# A helical minibinder against an Enterobacterales beta-lactamase

The binder covers a largely helical surface of a beta-lactamase from Enterobacterales, where methionines and aromatic rings lie among polar and charged side chains. The binder itself has 76 residues in three helices. All structures and binding effects here are computed, not measured, and may be mistaken.

Target sequence: MKVLIPATLAALALTLSGCSTYHRFVDYFSSSSSATPYAQQAELDQHIKGCESQHGEACLAAGTMYEMRGSNYYSQALRYYQLGTGLKQPAAYSALGHMFENGYAVPQDLTRARELYQQGADLGDATSYLYLSNLYRYGRGVDKNLPKARQYATLACKKGNIMACSARR

Starting binder: MKKLTKEDMLELLELAEKVAEKAEKRGKPELGAEFDSKFVRFLVLTLSFEIQFSAEDVNRMKAMLREFLKEDEEEQ

Folding the sequences together gives this model.
């Protein structure tokens, strides 16, 4: 059983590679067909209902399912992440911030992304700390600051994001 | 099929960092940073949904990243 690669990865491969690598990447993943969790409408409908009932975790889940469906659904992902932040769901802040960082359904806004990541971090979201670390690692919307990037990665690792526990972060 | 191992995830992250470094060398530091950001998001989402991969899919992802890293060495 194959799992579809999210459209965000395929689109990024477009921007970084020559024609031959791009075509091979697209050919391998665009022929995939699968019943994936994010494609199941009954599960999405359940999360939408939960979000309408003011459950922030359901808003996050709905937004994540829309994001995984691809760029055609980024407007819906954005809306549900915004609802999640209104309900103080911590991971909704990092999800929404990532949309602003990369201009998904909104113009790119690195200042807004950093503010959202900081709010998520203040609520204990480990992924928000990882995204802050990356902003300082590359100087995106802030001055590049590798010691600060490592400090944020250490916090993300401590808070449970195992990707941030890499020595190279 | 199984979830990404910690070992596979760390290797994929290392490859993604090398891709970002190569884009920076090509004078495209913002594209490199964007790639790393989007690749990290991809992994966050796969963990959130506990998405499982075959060994073939994992090896293919690594191979595509490695092939990108080699591409300039084969061009004129």

Each variant mutates the binder and is compared with the parent sequence, meaning the best design so far.

## The polar centre and its flanks

Is the M9→I, S37→W variant predicted to retain less affinity than the parent sequence? Yes, far less. In the parent, M9 on helix 1 rests against target I162 and M163, while S37 on helix 2 hydrogen-bonds to target H98, E101 and N102. No reliable complex emerges for the variant. Tryptophan may be too bulky for serine's polar niche, though its effect cannot be separated from the isoleucine's.

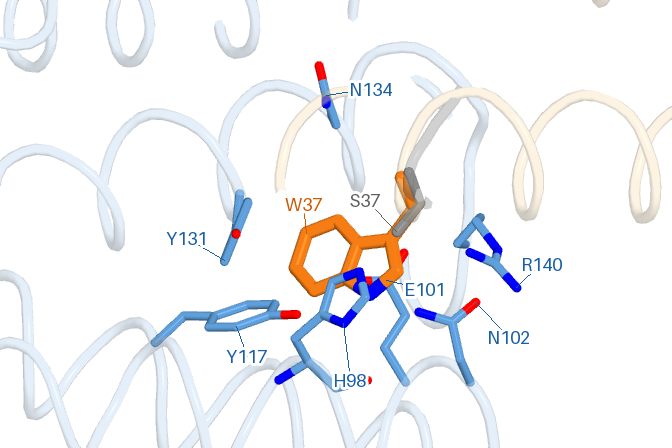
S37→W overlaid on the parent's pose, with the old side chain gray, the new one orange and target residues, including H98, E101 and N102, blue. Here and below, any dashes link polar atoms that lie close in one sampled model; a bond that most other predictions lack is treated as absent in the text.

Do F35→A and F68→L hurt predicted binding? Yes, severely. The two phenylalanines, on helices 2 and 3, both lean on target L16, and without them the binder has no dependable placement. Smaller side chains probably leave this hydrophobic contact underfilled.

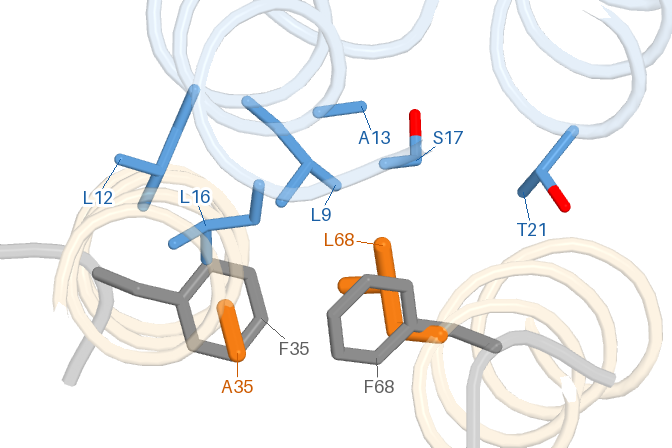
F35→A and F68→L overlaid on the parent's pose, near target L12, L16 and T21.

Are E14→Q, E17→Q, S37→G and E67→H together a predicted gain, loss or wash? A loss. Binder positions 14 and 67 make no lasting target contact before or after, and Q17 sits closer against target R168. G37 gives up serine's hydrogen bonds and only grazes target H98 and N134. That is the likeliest cost, and glycine also tends to loosen helices.

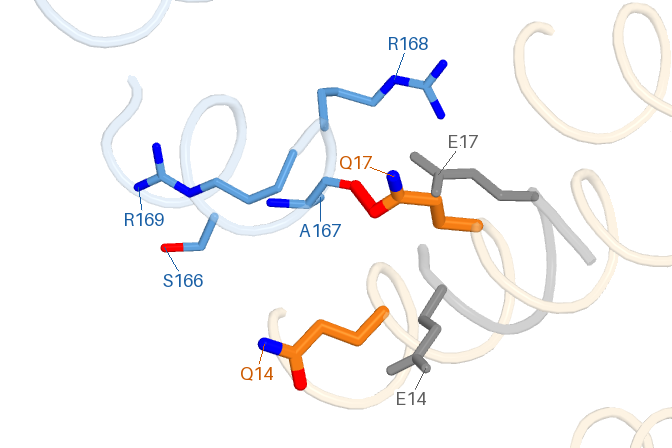
E14→Q and E17→Q beside target S166, A167, R168 and R169.

Is the A33→L, L45→A variant predicted to improve on the parent sequence? No, it is a long step backward. In the parent's helix 2, A33 lies against target Y138 and R140, and L45 against target T64, E67 and M68. The variant has no convincing bound arrangement. Crowding at the first site or a gap at the second could be responsible.

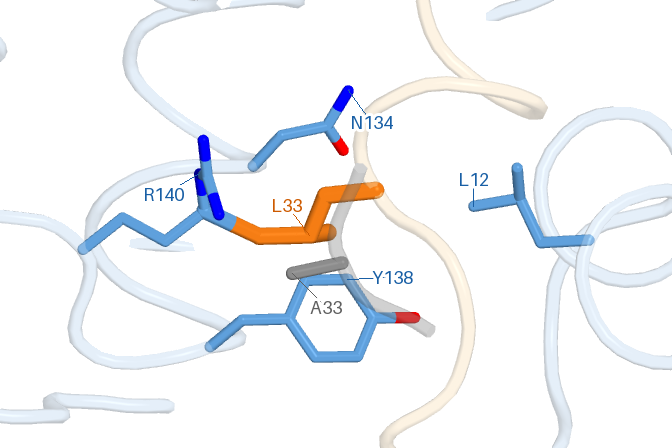
A33→L with target N134, Y138 and R140.

Would the E17→L, L31→S, D36→L, L45→Y variant outcompete the parent sequence? No, it is expected to lose badly. Binder E17 and L31 only brush the target, but D36 hydrogen-bonds to target Y138 and forms a salt bridge with R169. Leucine can do neither, and tyrosine may overfill the space binder L45 occupies. With the variant's placement uncertain, both explanations are tentative.

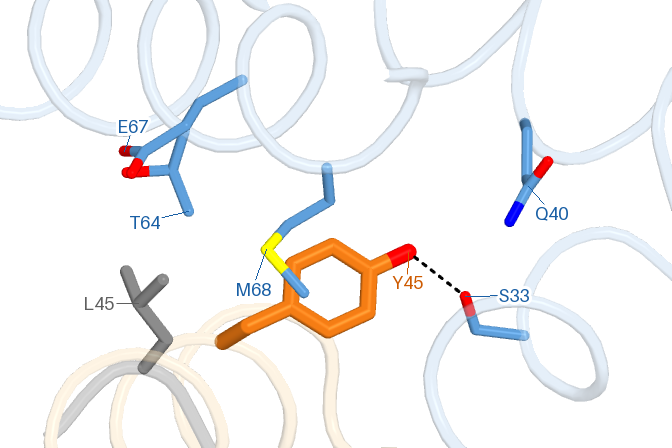
L45→Y with target T64, E67 and M68.

How does the K18→D, F39→W, R41→V, D57→F variant compare with the parent sequence in predicted affinity? It falls far short. Binder K18 and F39 have no steady target partners, and D57 hydrogen-bonds to target Y28. Binder R41 forms a salt bridge with target E67, hydrogen-bonds to Y81 and Y131, and lies along A95 and H98. Valine lacks both the reach and the charge, which may explain why no clear binding mode remains.

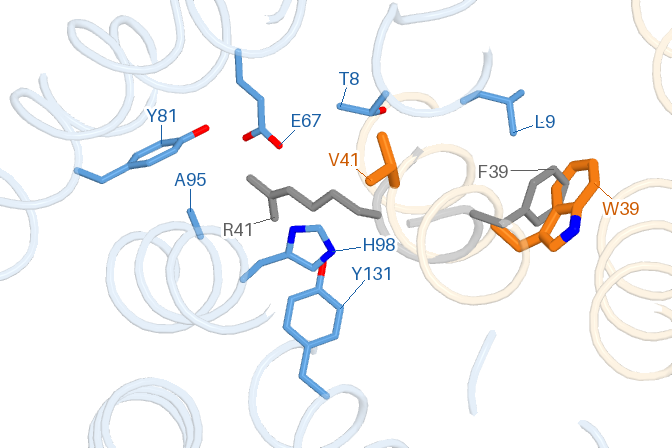
R41→V and F39→W overlaid on the parent's pose, with target E67, Y81, H98 and Y131.

Does the F35→Y, K38→Q, L43→F, E67→A variant retain less computed affinity than the parent sequence? Yes, it retains less. Binder Y35 only skims target L16, and Q38 loses lysine's close fit against target N102 and Y104. Binder F43 still meets target M163, and A67 stays out of contact. The binder also shifts: E24 reaches target Y138, but hydrogen bonds from the S37 backbone to target H98 and from R41 to target Y131 disappear. The cost may therefore extend beyond the mutated sites.

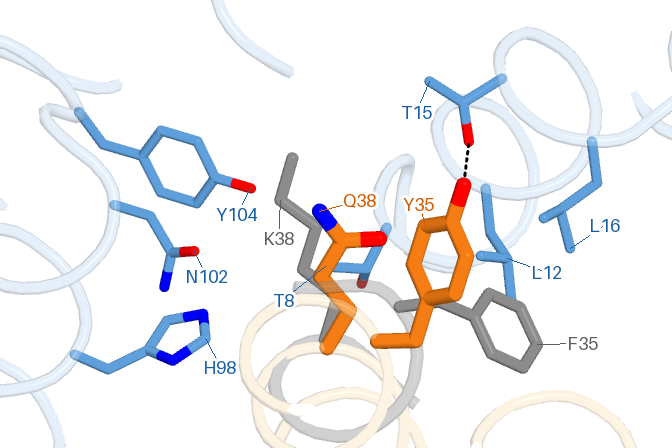
K38→Q and F35→Y with target T15, L16, N102 and Y104.

## Helix 1 and the neighbouring contacts

Do M9→Y and R60→V hurt predicted binding? No, they help, and this variant becomes the parent sequence. Binder Y9 keeps the contact with target M163 but not I162, while V60 rests on target Y28 as arginine does. Elsewhere, binder E17 gains a salt bridge to target R137. Aromatic rings often pair well with methionine, but the contacts do not reveal which mutation helps.

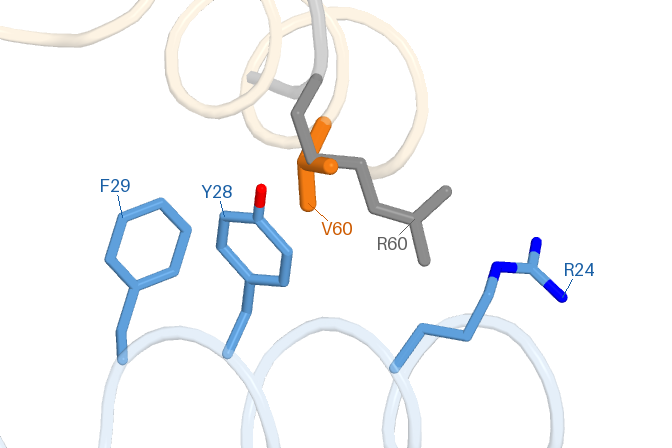
R60→V with target R24, Y28 and F29.

Are R41→V and E56→M a predicted gain, loss or wash? A heavy loss. Binder E56 has no stable target contact, whereas R41 ties together target E67, Y81 and Y131. Once again, a variant with valine here cannot be placed reliably. This points to the arginine's importance, although neither variant changes it alone.

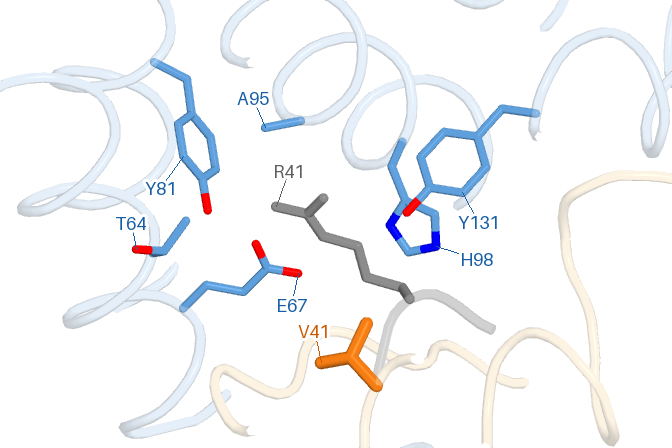
R41→V overlaid on the parent's pose, among target E67, Y81, A95, H98 and Y131.

Is the L13→Y, A33→Y variant predicted to be an improvement? No, it is a step backward. Both tyrosines add hydrogen bonds, Y13 to target R169 and Y33 to target E101. However, backbone hydrogen bonds from binder positions 13 and 37 to target R168 and H98 vanish, and binder L10 and A20 lose contact with target S166 and Y138, respectively. The larger rings may gain their bonds at the expense of the surrounding fit.

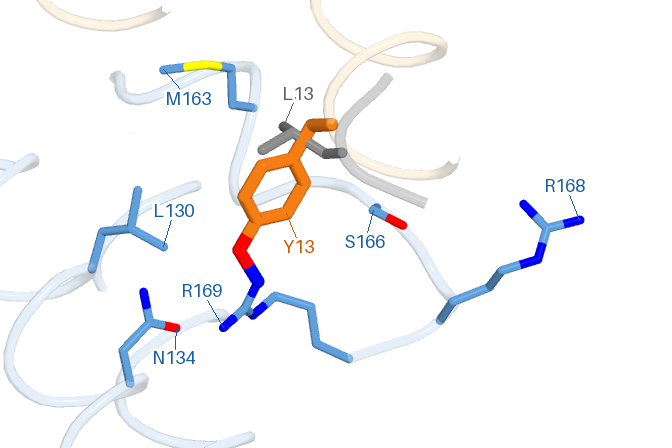
L13→Y with target M163, S166, R168 and R169.

Would the L10→I, E17→L, E34→T, K38→R variant outcompete the parent sequence? Yes, it is predicted to, and all four mutations carry forward. Binder R38 hydrogen-bonds to target N102 and Y104, where lysine merely rests against them. Arginine's broad, donor-rich tip plausibly suits this site, though no variant isolates it. Binder L17 gives up salt bridges to target R137 and R168 yet stays against R168, suggesting those charge pairs are dispensable. Contacts at binder positions 10 and 34 hardly change.

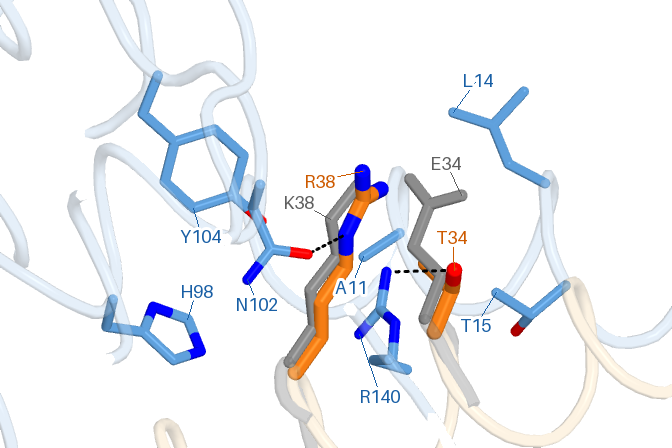
K38→R and E34→T with target N102, Y104 and R140.

## Helix 3 and the edges of the interface

How does the E24→I, M61→L variant compare with the parent sequence in predicted affinity? It matches closely, and the parent is kept. Binder position 24 trades a salt bridge with target K144 for contact with Y138, and position 61 moves from target F29 to F25. As the binder shifts, bonds to target R168 give way to others with R169 and S166. These exchanges appear to cancel.

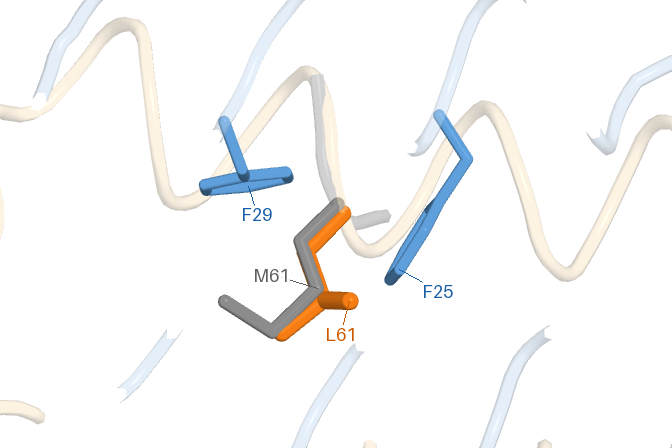
M61→L beside target F25 and F29.

Is the I10→L, F42→S, E50→I, D57→N variant expected to retain less affinity than the parent sequence? Yes, much less. Of these binder residues, only I10 steadily touches the target, at S166, and leucine makes the same contact in earlier parents. The contacts thus do not explain why no credible complex forms. Losing F42 might destabilize the binder's own fold.

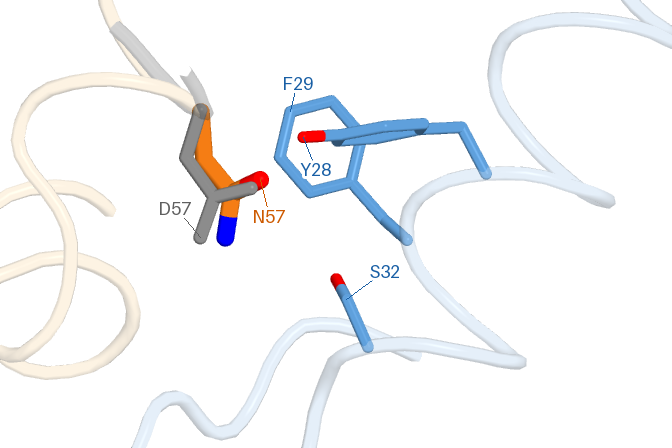
D57→N overlaid on the parent's pose, near target Y28, F29 and S32.

Do Y9→K and F68→I hurt modelled binding? Yes, greatly. Binder Y9 lies against target M163, while F68 only grazes target L16 and T21. The variant's position on the target is unresolved. Lysine's charge may suit the methionine poorly, or the F68 ring may help support the binder's helices.

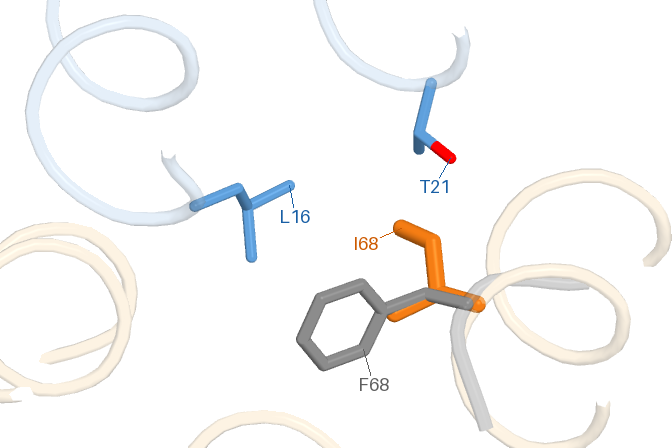
F68→I overlaid on the parent's pose, beside target L16 and T21.

Are F35→R and E56→D a predicted gain, loss or wash? A large loss. Binder F35 rests on target T15 in this parent, and E56 has no steady partner. No trustworthy complex is available for the variant, but swapping a hydrophobic ring for a charge seems a likelier cause than shortening an acid.

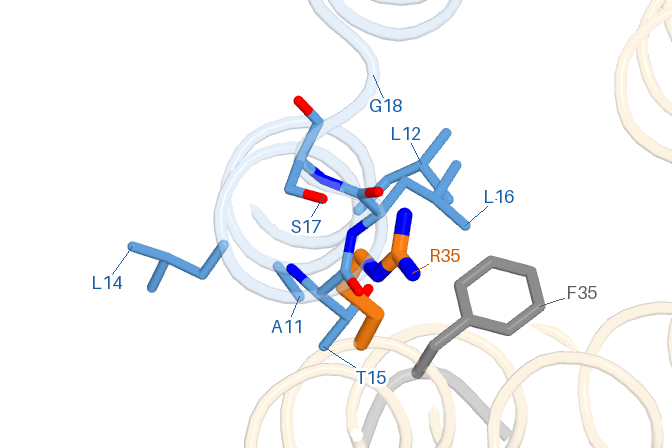
F35→R overlaid on the parent's pose, near target L14, T15 and L16.

## The whole interface

The best design carries M9→Y, L10→I, E17→L, E34→T, K38→R and R60→V, and is predicted to bind far better than the starting binder.

Final binder: MKKLTKEDYIELLELALKVAEKAEKRGKPELGATFDSRFVRFLVLTLSFEIQFSAEDVNVMKAMLREFLKEDEEEQ

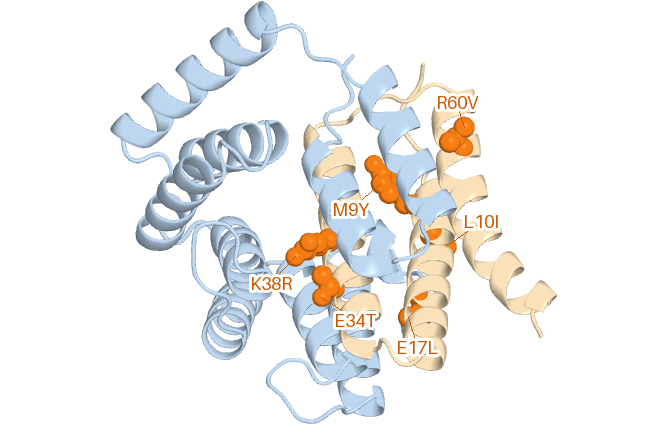
The final complex, with the target pale blue, the binder pale orange and side chains that differ from the start as orange spheres.

Because the mutations come in groups, preferences at single positions are inferences. The predictions favor a polar centre on binder helix 2: an acidic D36 facing target Y138 and R168, a small hydrogen-bonding S37 at target H98, E101 and N102, an arginine at 38 for target N102 and Y104, and a long, positive R41 reaching target E67, Y81 and Y131.

Around that centre, they favor hydrophobic side chains of fitting size. Binder Y9, L13, L43 and V44 surround target M163, binder L45 and F49 cover the patch around target T64, and binder M61, M64 and L65 meet target F25 or F29. They also favor keeping binder A33 small and phenylalanine at 35 and 68. The changes they disfavor include glycine or tryptophan at 37, valine at 41, alanine or tyrosine at 45, a positive charge at 9 or 35, and bulky additions that gain hydrogen bonds while disturbing the existing fit.